The target is a cupin domain-containing protein from Enterocloster.

Target sequence: MNLDEICRQLISSAPRQLEPGHPLGTRLLSVEYSKSAKEIKTYPLLSSQRIFFLCWDFCGRNQLRAAMYPAPDRFCYRFAFESGAKTQRHTHDYIELGYVVKGNFRQNISGKEIVFHEGDVCLIDKNCIHQDYLSCQDSLVLFFGIENRMFEEVMNEHITTEKIITFLQTALMKQNDLQQYIHFHLAANARKKIEPCLSLLLTELYENKIGAAYICRGLL

Starting binder sequence: MKEYSKSFEFDGFVVDLILVIDDDGNPSSIIDIEATEDGLFPISFYFKNKDLIIKRFKEFIEELKKKQ

This is the structural model for those sequences.
Amino acid sequence: MNLDEICRQLISSAPRQLEPGHPLGTRLLSVEYSKSAKEIKTYPLLSSQRIFFLCWDFCGRNQLRAAMYPAPDRFCYRFAFESGAKTQRHTHDYIELGYVVKGNFRQNISGKEIVFHEGDVCLIDKNCIHQDYLSCQDSLVLFFGIENRMFEEVMNEHITTEKIITFLQTALMKQNDLQQYIHFHLAANARKKIEPCLSLLLTELYENKIGAAYICRGLL
Amino acid sequence: MKEYSKSFEFDGFVVDLILVIDDDGNPSSIIDIEATEDGLFPISFYFKNKDLIIKRFKEFIEELKKKQ
């Protein structure tokens, strides 16, 4: 199965369907449409494994299916939204890596709209204020939330791919003054390398396996 | 919102350095990386050249301060 098929299977296999407004589901979307445009919400890492993925599947007709793994109850959250909707201004107390599996995706960074095309990667530092646009067109986006300390521990264990670990260490030490966001445009050859690794990571996190941290290092 | 940008080309990649200042005065840095040639890997390029890219961004910010 290719990556988009795996993502849809993982979402559709969730045994529990959460309705709009459910507390577990609203954390996946930051959907507190704040009545104050100035309010900024910070979301903690919710995974016991210190790594999680969040999948957003936009099916058209202004609907979103969202799932997060690992999760205690393995649920899918379905959410209907109005055109132009976006998440509340928010930050994460973790580093986020985003990948557009299918379609396009938009984010807002301090008023600037960033458009991601299929195959693009973003890397969002903790404390970076942003909003995500909810897509009215078919698109599929993966987000990985990664605890900073976990990367430091993995690096001390002397194992292979250093790219994310080096970036995350630098971000922790050098970004106190600036919020940092990196947009990578991936060509087909890079996508062929990264998508199999993402598929393995998704499977490990879905099954809540101990090896997920080592697979995450291999992706980078 | 205020936006400032500067681009440079290095080792087969175009790097856009973007500073965004929101309406409250909070700055954000955006780095945009794209290969100009086939077979190149932008993520690997960033981490290999991170110190140069950060240096170029700091220089960009200092240039902006002098224009104020």

All structures and binding effects described here are computed, and none has been measured.

Should Asp22Arg/Glu34Asn be made in the starting binder, recognition of the target is predicted to deteriorate sharply. Asp22, on the binder's second strand, forms a salt bridge with target Arg89, and Glu34, on the third, rests against target His185. The mutant cannot be placed reliably on the target. An arginine facing Arg89 would turn attraction into repulsion, although Asn34 may share responsibility. The starting binder remains the working design.

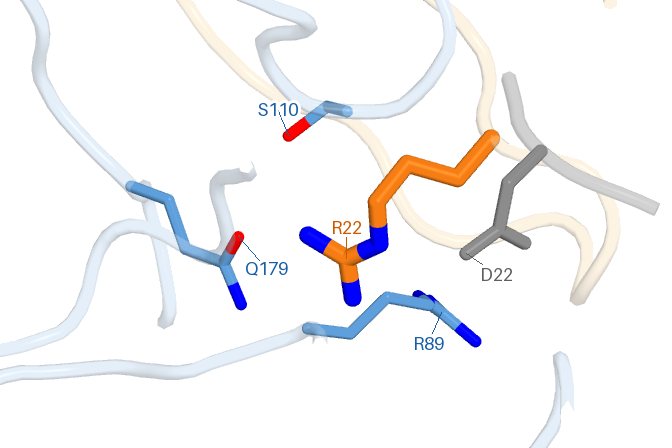
Asp22Arg beside target Arg89, Ser110 and Gln179, with the old side chain gray, the new one orange and target residues blue. Each close-up shows one of several predicted models, with close polar atoms joined by dashes; the text counts only contacts that most of the models share.

The predicted effect of Ser28Asp/Asp51Ser on binding, judged against the working design, is a reduction. Ser28, on the third strand, hydrogen-bonds to target Ser110 and Gln179. Aspartate keeps the first bond and meets target Ile109, but loses the second, and its charge may be poorly accommodated beside a hydrophobic residue. Helix position 51 goes from no stable contact to grazing target Met173. The mutant is not retained.

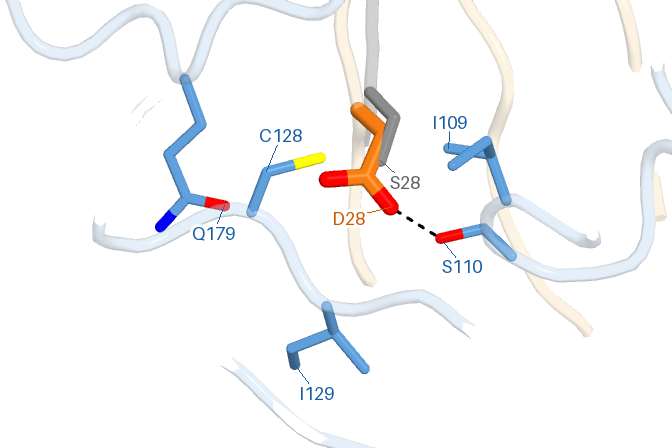
Ser28Asp with target Ile109, Ser110 and Gln179.

For Ile33Lys/Ile61Val, the model expects binding to fall steeply. Binder Ile33 pairs its backbone with target His183 and His185, helping to join the two proteins strand to strand, while its side chain lies against target Phe184. Ile61, in the helix, only brushes target Leu178. No dependable complex emerges, plausibly because lysine brings a charge to a hydrophobic contact. Both isoleucines stay.

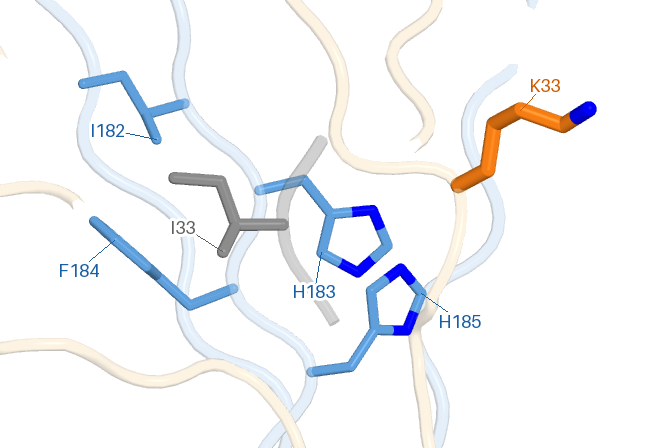
Ile33Lys, overlaid on the earlier design's pose, with target His183, Phe184 and His185.

Glu34Arg/Pro42Ala yields a binder predicted to grip the target far less firmly than the working design. Pro42, at the start of the helix, sits against target Phe184 and Leu186, and alanine offers less surface to that hydrophobic pair. Arginine reverses the charge next to target His185. With the mutant's placement uncertain, neither explanation can be singled out, and the pair is dropped.

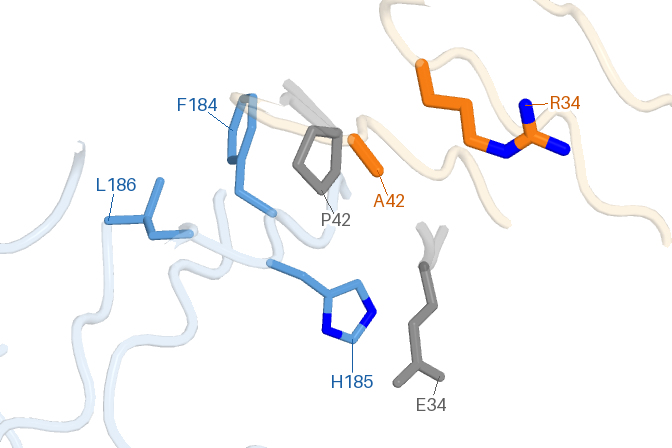
Pro42Ala and Glu34Arg with target Phe184, His185 and Leu186.

When Glu3Gln/Gly39Asp is put into the binder, predicted affinity holds. On the first strand, glutamine exchanges the salt bridge between Glu3 and target Lys112 for a hydrogen bond. Loop residue Asp39 hydrogen-bonds to target Asn189, which glycine scarcely reached, while binder Phe41 loses contact with target Lys193. These changes may offset one another, and the working design is unchanged.

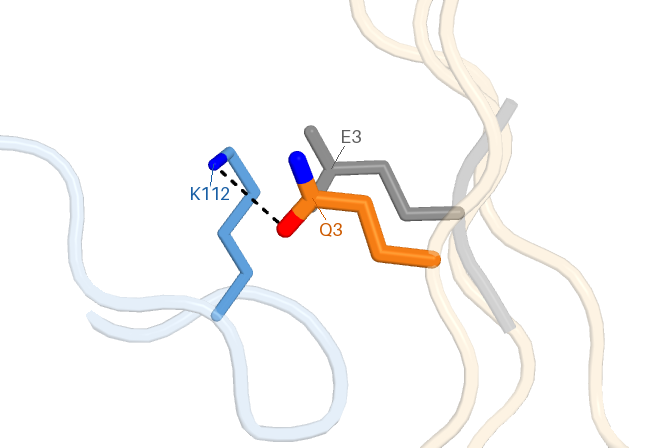
Glu3Gln with target Lys112.

Should Val20Met/Ile33Val be made, recognition is expected to deteriorate. Val20, on the second strand, touches target Ser110 and Lys112, whereas the longer methionine touches only Lys112. Val33 preserves both the backbone pairing and the contact with target Phe184, though with a smaller side chain. The binder also shifts, bringing its Asp51 near the like-charged target Glu162. Either replacement could cause that shift, and neither is kept.

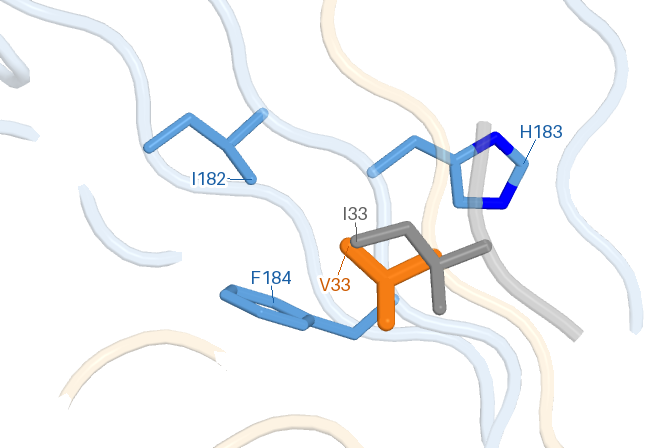
Ile33Val with target Ile182, His183 and Phe184.

The computed effect of Ser29Arg/Phe47Ile on binding is an improvement. On the third strand, Arg29 keeps the backbone pairing with target Tyr181, gives up serine's bonds to target Gln179 and lays its long side chain against target Leu178. In the helix, Phe47 contacts target Leu123 and Phe167, while isoleucine merely skims target Thr170. Binder Pro42 also loses target Leu186. The new Leu178 contact may help, but with so much lost the contacts do not fully explain the gain. This mutant becomes the working design.

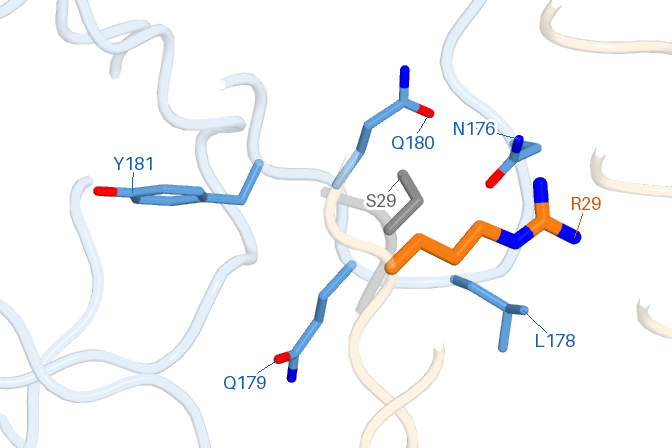
Ser29Arg with target Leu178, Gln179 and Tyr181.

For Ile18Thr/Arg29Val/Glu34Pro/Ile43Ala, the model expects binding to fall markedly. It finds no convincing arrangement of the two proteins. The replacements shorten side chains that meet target Lys112 (Ile18), Leu178 (Arg29) and the hydrophobic group of Val121, Phe184 and Leu186 (Ile43). Proline, which lacks a backbone amide hydrogen, could also distort the binder's pairing strand. None is carried forward.

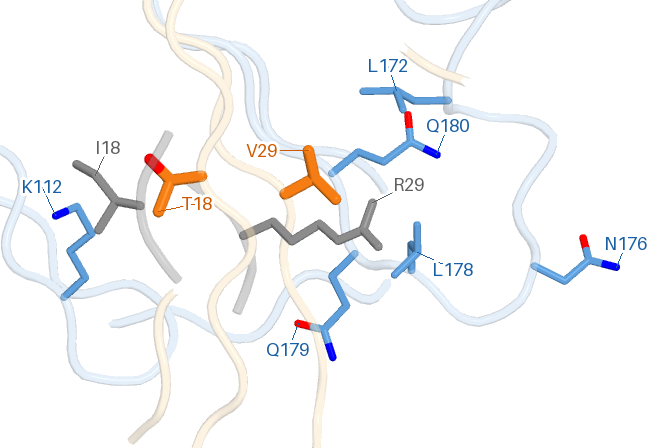
Arg29Val and Ile18Thr with target Lys112, Leu178 and Gln179.

Phe41Glu/Lys50Tyr yields a binder predicted to grip the target more firmly than the working design. Helix residue Lys50 by now makes only glancing contact with target Ala171 and Lys174, whereas the tyrosine ring settles against target Thr170. Loop residue Phe41 lies against target Ala190 and Lys193, while glutamate just reaches Ala190. Binder Pro42 regains target Leu186. Better seating of the helix may account for the gain, and both replacements enter the working design.

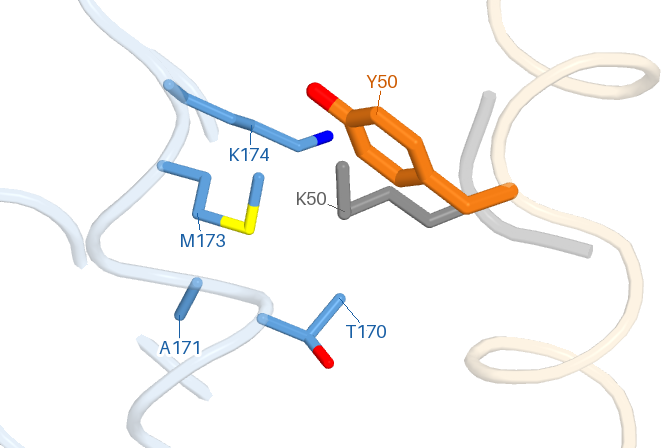
Lys50Tyr with target Thr170, Ala171 and Lys174.

When Glu3Lys/Ser28Glu/Arg29Val/Glu34Lys is put into the binder, predicted affinity drops sharply. No reliable complex is obtained. Lys3 would face target Lys112 with a like charge in place of a salt bridge. Along the third strand, glutamate adds bulk and charge by target Ser110, valine shortens the reach toward target Leu178, and lysine reverses the charge by target His185. Any of these could contribute, and all are discarded.

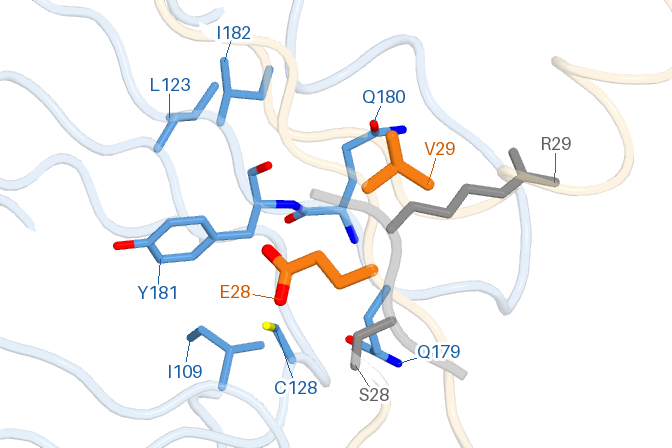
Arg29Val and Ser28Glu, overlaid on the earlier design's pose, with target Ile109, Gln179 and Tyr181.

Should Ser28Asn/Glu34Asp/Ile43Tyr/Tyr46Glu be made, recognition is predicted to deteriorate severely. The mutant has no well-defined position on the target. In the working design, helix residues Ile43 and Tyr46 together cover target Phe167, Thr170, Ile182, Phe184 and Leu186. Tyrosine at 43 may crowd this largely hydrophobic surface, and glutamate at 46 would put a charge on it. The strand replacements, beside target Ser110 and His185, may add to the loss. The working design stands.

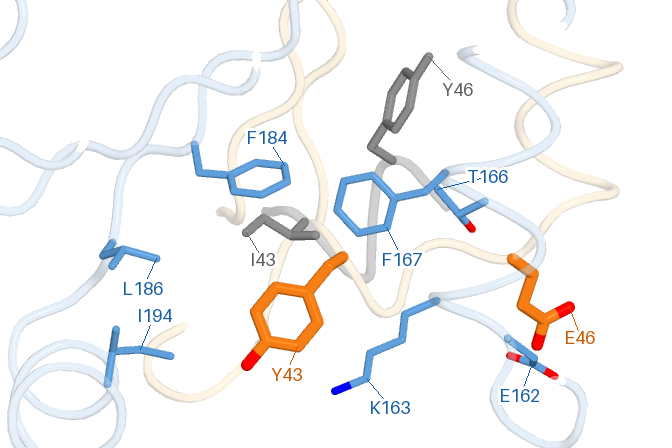
Ile43Tyr and Tyr46Glu with target Phe167, Phe184 and Leu186.

The predicted effect of Glu3Asn/Glu34Met on binding is neutral. Asn3 gives up the salt bridge and hardly reaches target Lys112, while Met34 rests against target His185 as glutamate did. Binder Ile47 and Tyr50 lose their contacts with target Thr166 and Thr170. Neither glutamate's charge therefore seems essential, but the mutant offers no advantage and is set aside.

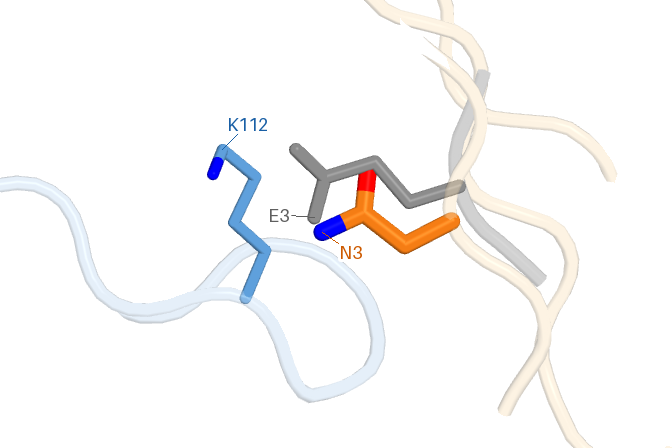
Glu3Asn with target Lys112.

For Met1Asn/Phe10Tyr/Ser28Gly/Tyr50Lys, the model expects binding to rise. Met1 simply touches target Gly111, whereas asparagine also hydrogen-bonds to the backbone of target Ser110 and Gly111. Gly28 bonds to Ser110 through its own backbone, and binder Asn26 and Pro27 now do likewise, suggesting that removing the side chain lets this segment approach more closely. Binder Ile31 gains target Gln180, while Ile47 loses target Thr166. The restored Lys50 contacts target Lys174 instead of Thr170, and position 10 has no lasting contact with either side chain. The gain belongs to the set, which is adopted as the working design.

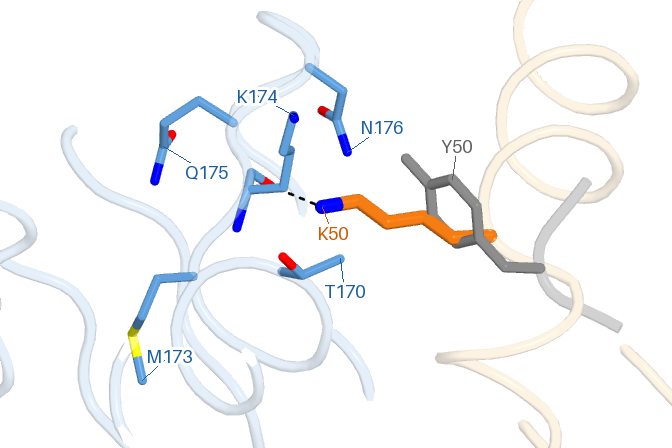
Tyr50Lys with target Thr170, Met173 and Lys174.

Asn1His/Pro42Asp yields a binder predicted to grip the target much less firmly than the working design. His1 keeps the hydrogen bond to the backbone of target Gly111 but loses the one to Ser110. Asp42 still touches target Leu186 but no longer Phe184. A carboxylate beside these hydrophobic residues is probably costly, although its share cannot be separated from that of histidine. Asn1 and Pro42 are retained.

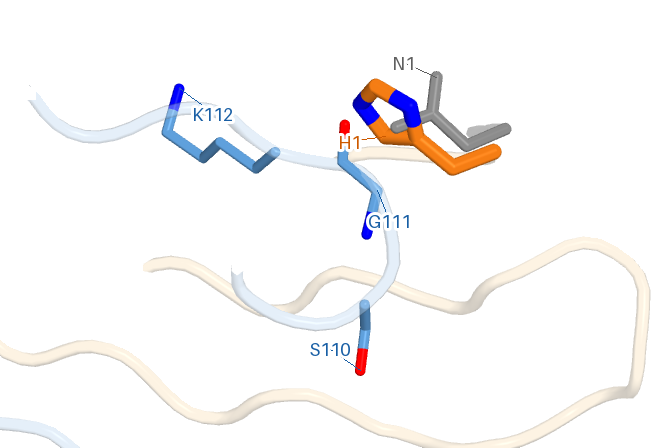
Asn1His with target Ser110, Gly111 and Lys112.

When Pro27Val/Ile54Arg is put into the binder, predicted affinity falls. The backbone hydrogen bond from Pro27 to target Ser110 dwindles to a marginal contact with valine, perhaps because the proline ring sets the local shape. Helix residue Ile54 lies against target Asn176 and Leu178, whereas arginine finds no consistent partner. Binder Asn1 also loses target Gly111, and Val20 loses Ser110. The mutant is not kept.

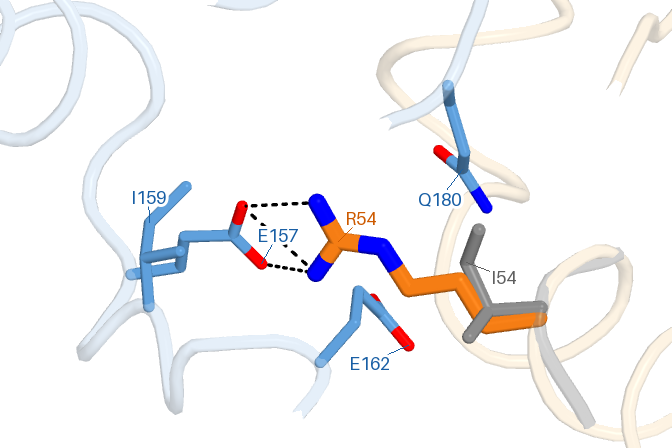
Ile54Arg, with the old binder overlaid on the new pose, near target Glu157, Ile159, Glu162 and Gln180.

Should Glu3Tyr/Ser44Glu/Ile54Tyr/Phe57Tyr be made, recognition is expected to deteriorate. Tyr3 touches target Lys112 without a salt bridge. In the helix, Tyr54 keeps target Leu178 and trades Asn176 for Gln180, while Tyr57 leaves Leu178 and only grazes Gln180. Binder Asn1 again loses target Gly111. Binder Glu44 and Glu41 form new salt bridges with target Lys163 and Lys193, respectively, but these apparently do not offset the losses. The working design is unchanged.

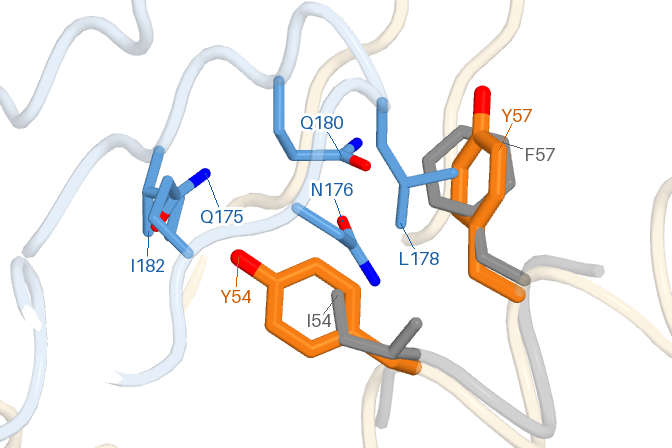
Ile54Tyr and Phe57Tyr with target Asn176, Leu178 and Gln180.

The computed effect of Glu41Gln/Lys50Glu on binding is neutral. Gln41 contacts target Ala190 and Glu50 contacts target Lys174, just as their predecessors do, while binder Pro42 loses target Leu186. Reversing the charge at position 50 produces no salt bridge, suggesting that charge matters little there. The replacements are not adopted.

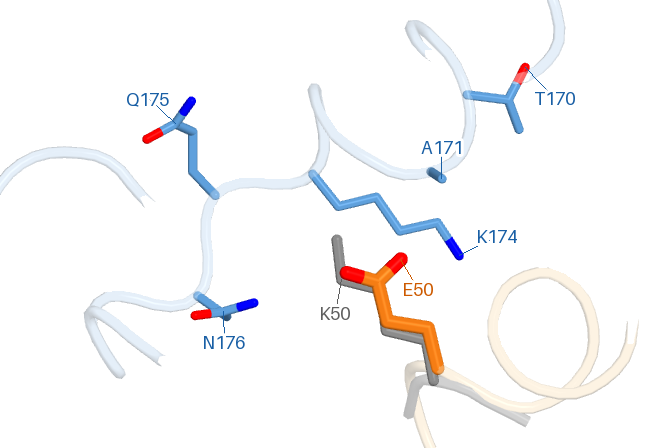
Lys50Glu with target Thr170, Ala171 and Lys174.

The best design overall is Met1Asn/Phe10Tyr/Ser28Gly/Ser29Arg/Phe41Glu/Phe47Ile, with position 50 back at its original lysine. It is predicted to bind far better than the starting binder, through a confidently modelled interface.

Final binder sequence: NKEYSKSFEYDGFVVDLILVIDDDGNPGRIIDIEATEDGLEPISFYIKNKDLIIKRFKEFIEELKKKQ

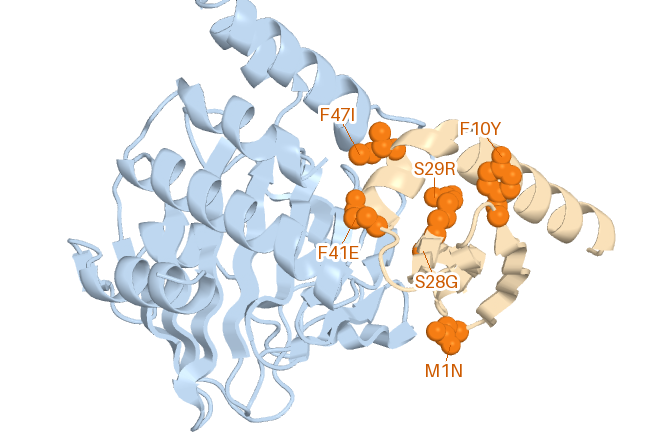
The final complex, with the target pale blue, the binder pale orange and side chains that differ from the start shown as orange spheres.

The predictions favor a binder that pairs Arg29, Ile31 and Ile33 backbone to backbone with target Tyr181, His183 and His185. Around this strand they favor hydrophobic side chains: binder Ile30 against target Ile109, Ile114 and Tyr181; Ile33, Pro42, Ile43 and Tyr46 over the surface centered on target Phe184; and Ile54 and Phe57, helped by the long Arg29, against target Leu178. At target Ser110 and Gly111 they favor close hydrogen bonding, supplied by binder Asn1 and the backbone of Asn26, Pro27 and Gly28. Binder Asp22 and Asp24 complement target Arg89 and Lys38, while positions 3, 41 and 50 appear more tolerant.

The modelled outcomes argue against charges at binder positions 33, 42, 46 and 54, larger side chains at 28, and positive residues facing target Arg89 or Lys112. Position 34 accepts glutamate or methionine, while every mutant with another residue there is predicted to bind far worse. Because replacements were always made in combination, each of these preferences remains an inference.